# A helical minibinder against a PadR family regulator

## The starting interface

The target was a PadR family transcriptional regulator from Nonomuraea, possibly a single domain of it. No binding was measured; all structures and effects described here were computed.

Target sequence: MARGNQALSRFTDVALLVLISLAEGQKHGYRMIGDIEEFSGTSLEPGTLYGALMRLEEDGLIEAVQSVERHSPYRITETGRDALREQLGMLRRIEQAGVSRVV

Starting binder: SLSPSERAFVREILRLIASQKRLAALAKESGDEELQETAFDFGRFLYRQAGKVSDPEVREQLKARVAG

The predicted pose of the binder on its target:
């Protein structure tokens, strides 16, 4: 069974995958790698996350949890949840249109 | 073009990238999760520092080197 049918890569958007992982719960960036691989089958190198995390943080979609702990986790913000819901809604509409036309 | 102080900054970032890569490899071999998180955070710090370089071509090359 072919995982990751390359004709229609659905899980190559790292930012979307990060938002999904943090919607489940706050976590350190390194921990996102394992979570993303588990739910999407996408294997990520740690360096792949740096740009996505920086952009998401700059856009206010995620934020570092302020803590006295050595390794601060990230959490999704309310703005981030809104953006995620919008993207998932669009993907659902695309999926529905595709299924109805494949008949 | 870069000033002498910016060139010195770029040189130091390159040295630190090499160190981060070595730390990440050691962390992976050890299986030490705390060390893996530390190495990851170090790479993120260097990515931000690379982003401060004013010359866009140098900036993007440094960012790619950190991420690679």
């Amino acid at each position: 069974m072919a995982r990751g049918n390359q004709a229609l890569s659905r899980f190559t958007d790292v930012a979307l995958l990060v938002l999904i992982s943090l919607a489940e719960g706050q976590k350190h960036g390194y921990r996102m790698i394992g979570d993303i691989e588990e739910f999407s089958g996408t294997s990520l190198e740690p360096g792949t996350l740096y740009g996505a995390l920086m952009r998401l943080e700059e856009d206010g979609l995620i934020e570092a949890v302020q803590s006295v702990e050595r390794h601060s986790p990230y959490r999704i913000t309310e703005t981030g949840r809104d953006a995620l819901r919008e993207q998932l809604g669009m993907l659902r509409r695309i999926e529905q249109a595709g299924v109805s036309r494949v008949v | 073009s870069l000033s002498p102080s910016e060139r010195a900054f770029v040189r130091e970032i390159l040295r630190l990238i090499a160190s981060q890569k070595r730390l990440a490899a050691l962390a992976k071999e050890s299986g030490d999760e705390e060390l893996q998180e530390t190495a990851f955070d170090f790479g993120r710090f260097l990515y931000r520092q690379a982003g401060k370089v004013s010359d866009p071509e140098v900036r993007e090359q440094l960012k790619a080197r950190v991420a690679g």

The 68-residue binder docked mainly through helix 2. Its early residues met the target's Tyr30, Arg31 and loop histidines His28 and His71, while its later turns lay along the target helix carrying Tyr50, Met54 and Glu57. From helix 3, Val66 and Ala67 rested on target Tyr50 and Gly47. This design was the initial lead, and each mutant was built on the current lead and compared with it.

## Along helix 2

The first mutant, Glu33Asn + Glu37Arg, replaced a salt bridge to target Arg31 and a residue lying against both histidines. With these mutations, predicted binding appeared greatly diminished. No reliable pose emerged, perhaps because the binder became more positive beside that arginine.

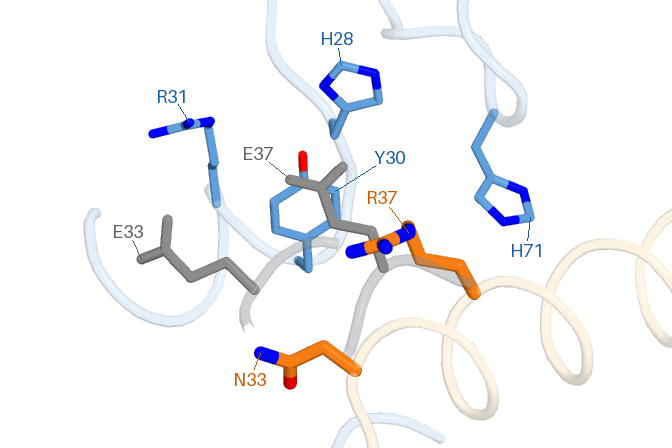
Glu33Asn + Glu37Arg near target His28, Arg31 and His71, with old side chains gray, new ones orange and target residues blue. Here and below, any dashes link polar atoms that lie close in one sampled model; some don't hold up in repeat predictions, and the text doesn't count them.

In Glu34Trp + Phe40Tyr + Arg44Glu + Arg48Lys, Glu34 had grazed target His71, and Phe40 had filled a pocket formed by target His28, Gly29, Tyr30, Pro46, Leu49, Tyr50 and Leu53. Arg44 had contacted target Tyr50 and Tyr74, and Arg48 had paired with target Glu57. The mutant was predicted to bind far more loosely. Its placement was uncertain, and no single mutation could be blamed.

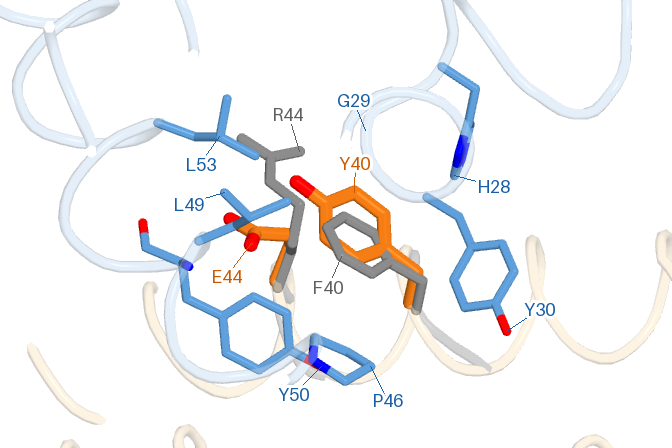
Phe40Tyr and Arg44Glu overlaid on the lead's pose, near target Tyr30, Leu49 and Tyr50.

Asp41Thr changed a residue that hydrogen-bonded to both target histidines. Modelled binding was impaired. Threonine held His71 but not His28, and binder Phe40 lost touch with target His28 and Tyr30. New bonds from binder Glu37 to the target backbone apparently did not compensate.

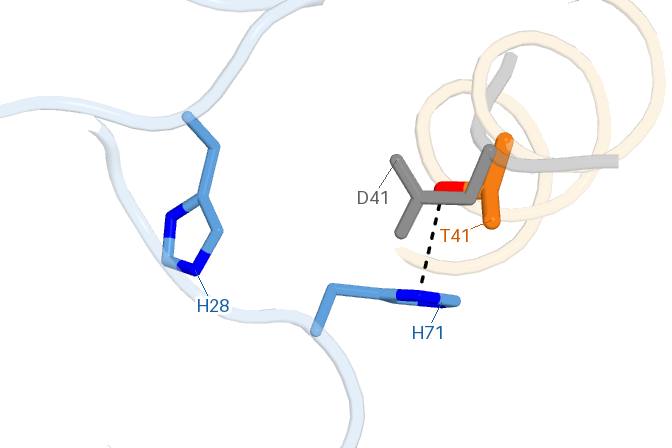
Asp41Thr beside target His28 and His71.

Gln36Val + Ala39Tyr altered a residue packed on target Tyr30 and one that skimmed target Tyr50. The resulting binder was expected to grip much less firmly. It found no dependable pose; tyrosine may have been too large for alanine's space.

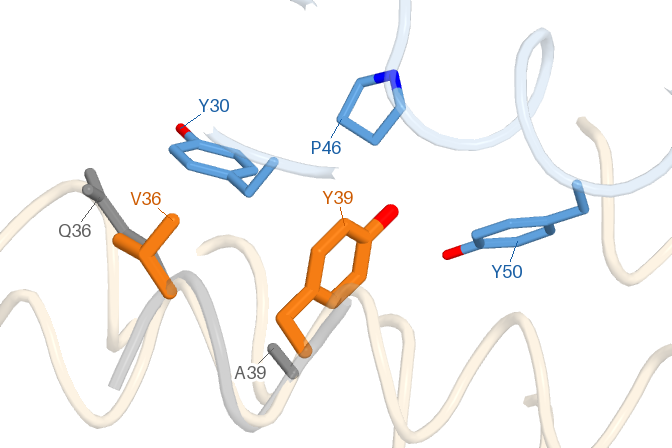
Gln36Val + Ala39Tyr overlaid on the lead's pose, near target Tyr30, Pro46 and Tyr50.

Glu37Ser + Phe40Tyr + Arg44Lys + Tyr47Arg changed the contacts with the histidines, the pocket and target Tyr74, along with a ring resting on target Tyr50, Gly51 and Met54. In their presence, computed binding fell sharply, and docking was unresolved. Both Phe40Tyr mutants had fared badly, hinting that the pocket disfavored a hydroxyl, though neither isolated it.

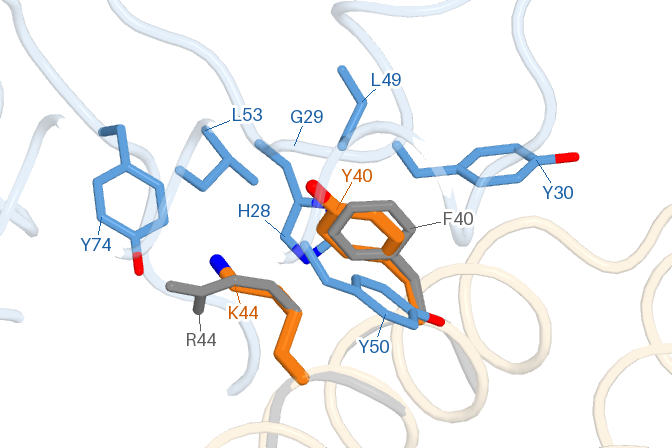
Phe40Tyr and Arg44Lys overlaid on the lead's pose, near target Tyr30, Tyr50 and Tyr74.

Glu33Gln + Gly43Val neutralized the partner of target Arg31 and enlarged a glycine at the edge of target Tyr50. Predicted binding was far looser, with no settled pose. Either lost charge or crowding could have been responsible.

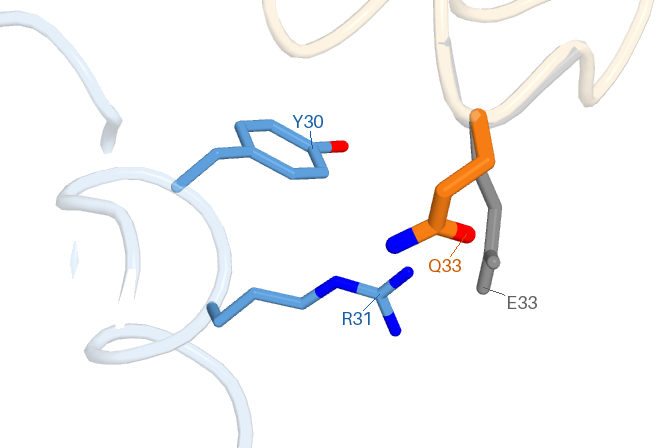
Glu33Gln overlaid on the lead's pose, beside target Tyr30 and Arg31.

Glu33Phe + Glu37Arg again replaced the glutamates facing target Arg31 and the histidines. This variant's modelled binding was severely impaired, and it could not be placed reliably. An aromatic ring evidently did not rescue the combination.

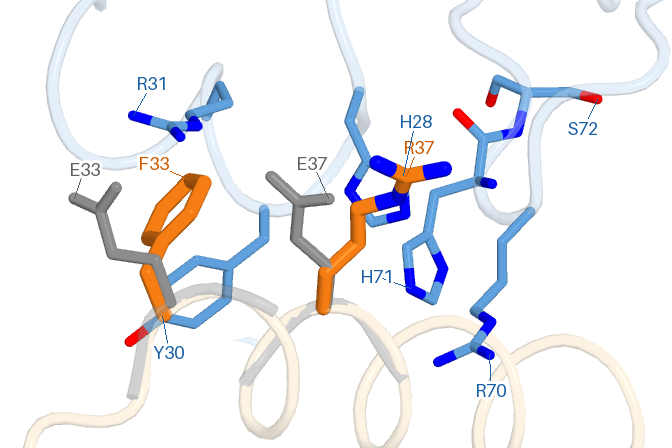
Glu33Phe + Glu37Arg overlaid on the lead's pose, near target His28, Arg31 and His71.

Glu37Lys + Asp41Asn + Arg44Glu + Tyr47Phe changed two acids at the target histidines and two residues on target Tyr50. It yielded a less firm predicted grip. Phe47 kept tyrosine's packing and Glu44 still bonded to target Tyr74, but Lys37 moved to target Tyr30, Asn41 merely packed on His71, and binder Thr38 lost its bond to that histidine. Weaker anchoring at the histidines was a plausible cause.

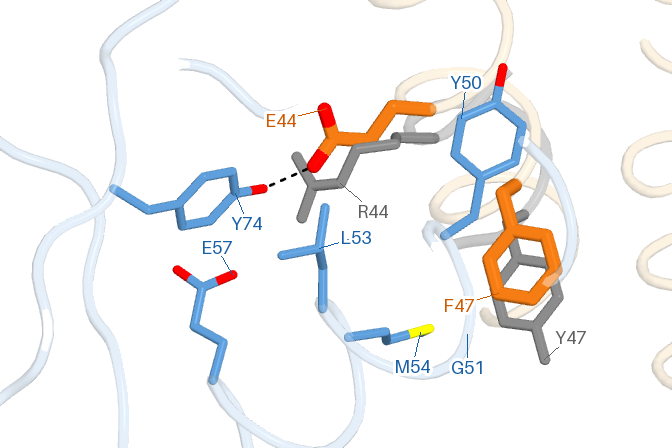
Arg44Glu and Tyr47Phe near target Tyr50, Met54 and Tyr74.

Glu37Tyr + Phe40Asn + Tyr47Met + Ala67Thr altered contacts with the target's histidines, pocket, Met54 and Gly47, respectively. With these in place, computed binding appeared much weaker, and the pose was indeterminate. A small polar residue in the greasy pocket was one suspect.

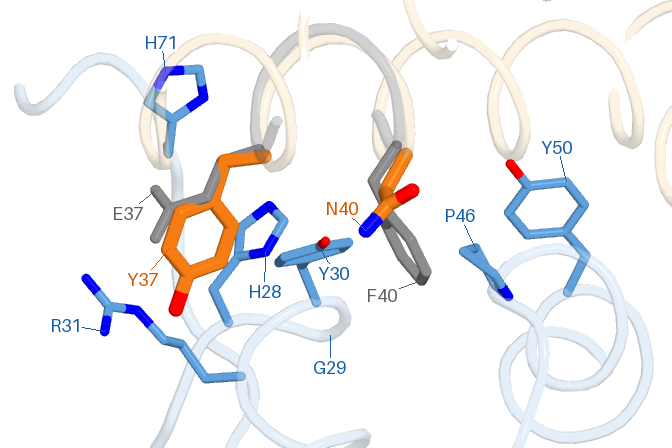
Phe40Asn and Glu37Tyr overlaid on the lead's pose, near target His28, Tyr30 and Tyr50.

## The polar edges

Gln20Asn + Asp41Asn shortened a helix 1 residue that brushed target Tyr50 and neutralized the aspartate between the histidines. The mutant was predicted to bind far more loosely. Asn20 made no lasting contact, Asn41 bonded only to His71, and binder Arg48 lost its salt bridge to target Glu57. As with threonine at 41, the His28 bond was gone, though that alone did not explain the larger drop.

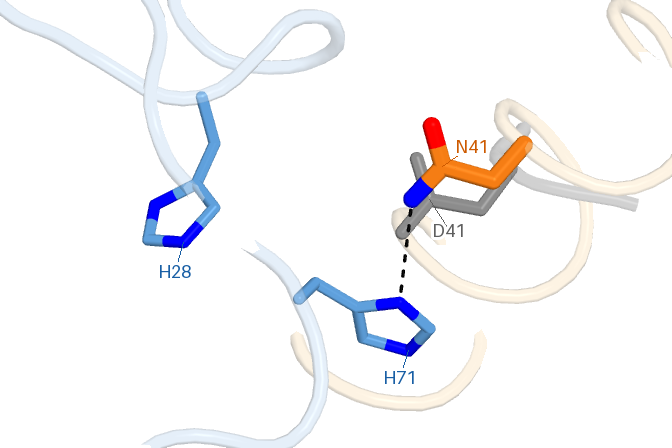
Asp41Asn beside target His28 and His71.

Arg48Leu replaced the partner of target Glu57. Binding was impaired in the model. Leucine packed on target Met54 and binder Gln36 gained a hydrogen bond to target Tyr30, but these seemed worth less than the salt bridge.

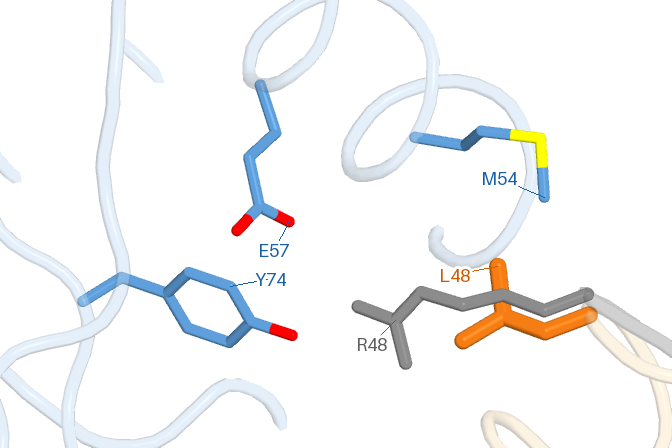
Arg48Leu near target Met54, Glu57 and Tyr74.

Glu34Asp + Glu37Lys shortened the acid that grazed target His71 and reversed the charge lying against both histidines. It gave a firmer predicted grip and became the current lead. Asp34 formed a salt bridge with target Arg70 and a backbone hydrogen bond with His71. Lys37 kept the histidine packing despite nearby positive charge on target Arg31. The new loop contacts probably helped, although the mutations were not separated.

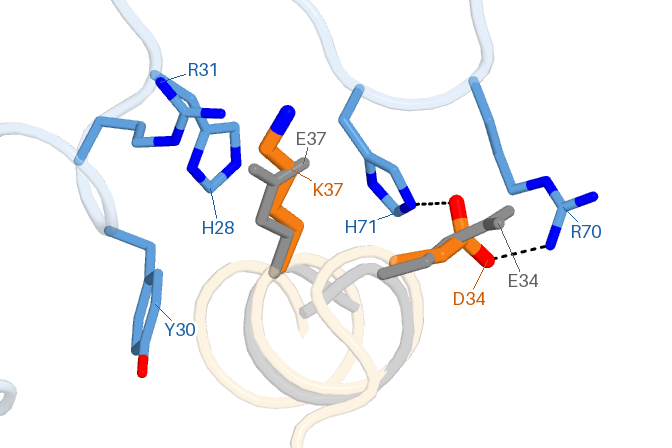
Glu34Asp + Glu37Lys near target His28, Arg31, Arg70 and His71.

## The pocket and its surroundings

Glu33Ser + Phe40Met removed the bridge to target Arg31 and the pocket's ring, which now also touched target Ile33. In their presence, predicted binding was greatly diminished, with no credible pose. Flexible methionine may have filled the pocket poorly, but the lost charge confounded that reading.

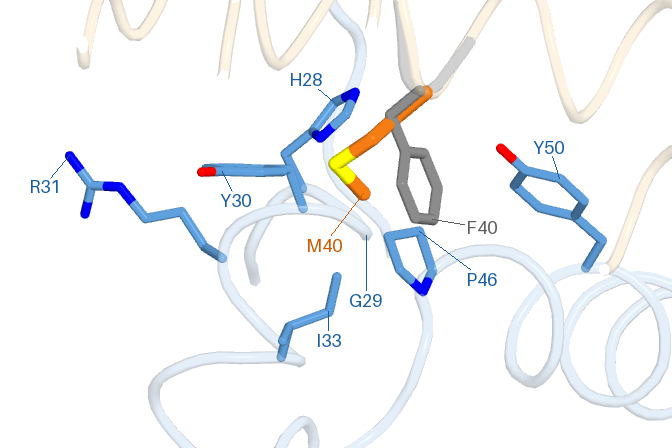
Phe40Met overlaid on the lead's pose, near target Tyr30, Ile33 and Pro46.

Glu33Tyr + Gly43Phe put rings in place of the partner of target Arg31 and the glycine beside target Tyr50. Modelled binding was much looser and the docking ambiguous. As with Glu33Gln + Gly43Val, lost charge and added bulk could not be told apart.

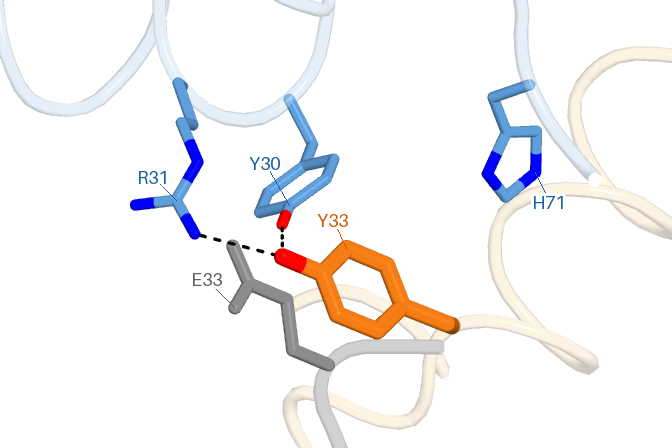
Glu33Tyr near target Tyr30, Arg31 and His71.

Arg44Met replaced the residue that packed on target Tyr50 and Tyr74 and hydrogen-bonded to the latter. Predicted binding was improved, and this mutant became the current lead. Methionine settled against target Tyr50, Leu53 and Met54, while binder Arg48 took over the Tyr74 bond. A nonpolar chain apparently suited this hydrophobic patch better than a charged one.

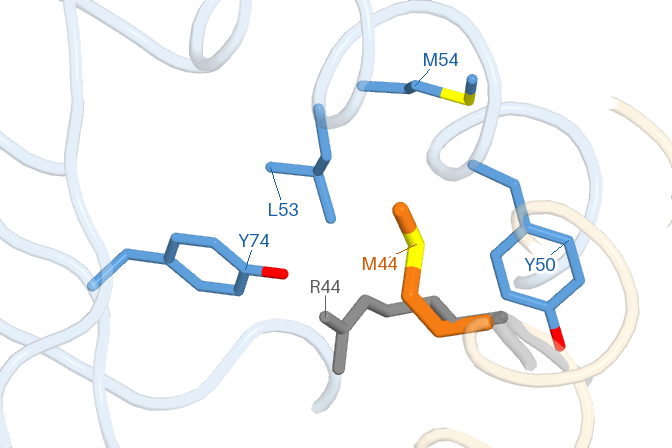
Arg44Met among target Tyr50, Leu53, Met54 and Tyr74.

## The target's histidines and Arg70

Ala18Pro + Ser19Glu + Thr38Asp + Ser54Thr changed one residue that hydrogen-bonded to target His71 and three with no stable target contact. The binder was expected to grip more firmly, and it became the current lead. Asp38 kept the His71 bond and added a salt bridge to target Arg70, while binder Lys37 gained packing on target Tyr30. The added charge pair was the likeliest reason, but the other mutations, still off the interface, could have acted indirectly.

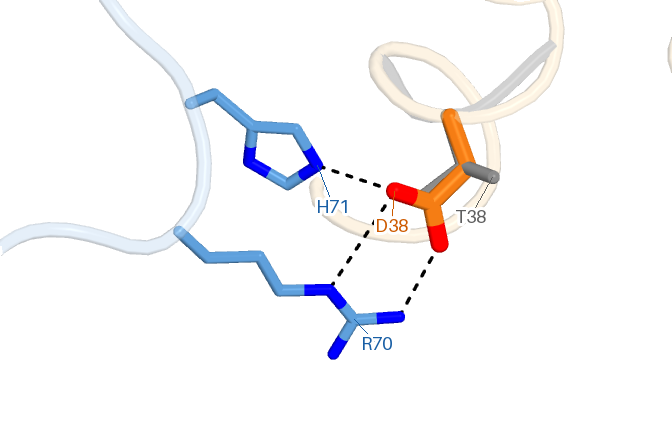
Thr38Asp beside target Arg70 and His71.

Asp41Phe replaced the aspartate that packed on and hydrogen-bonded to target His28. With it, computed binding appeared drastically reduced, and no trustworthy pose remained. Phenylalanine could not supply that bond and was probably too bulky.

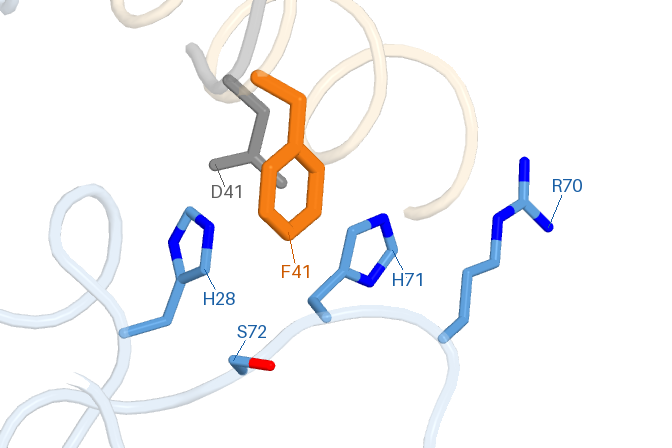
Asp41Phe overlaid on the lead's pose, near target His28, Arg70 and His71.

## What the target wants

The best design carried Ala18Pro + Ser19Glu + Glu34Asp + Glu37Lys + Thr38Asp + Arg44Met + Ser54Thr. It was predicted to bind far better than the start, with a confidently modelled interface.

Final binder: SLSPSERAFVREILRLIPEQKRLAALAKESGDEDLQKDAFDFGMFLYRQAGKVTDPEVREQLKARVAG

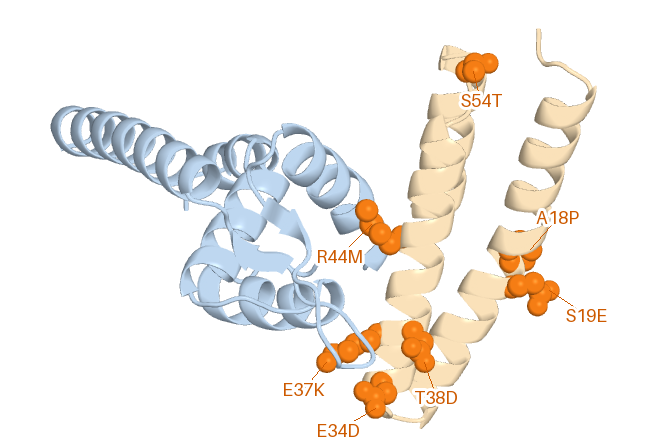
The final complex, with the target pale blue, the binder pale orange and side chains differing from the start as orange spheres.

The predictions favored a hydrophobic core on binder helix 2: Phe40 in the pocket, Met44 on target Tyr50, Leu53 and Met54, and an aromatic ring at 47 alongside. Around it they favored charged residues, with Asp41 bonding to target His28 and Arg48 reaching target Glu57 and Tyr74. Aspartates at 34 and 38 suited the target's Arg70 and His71 loop, although Asp38 alone held the Arg70 bridge in the final model. Glu33 paired with target Arg31, and lysine was accommodated at 37.

The clearest things to avoid were replacing Asp41 and trading Arg48 for a hydrophobic residue. Every mutant that altered Glu33 or Phe40, or enlarged Ala39 or Gly43, was also predicted to bind far worse, though always with other mutations present.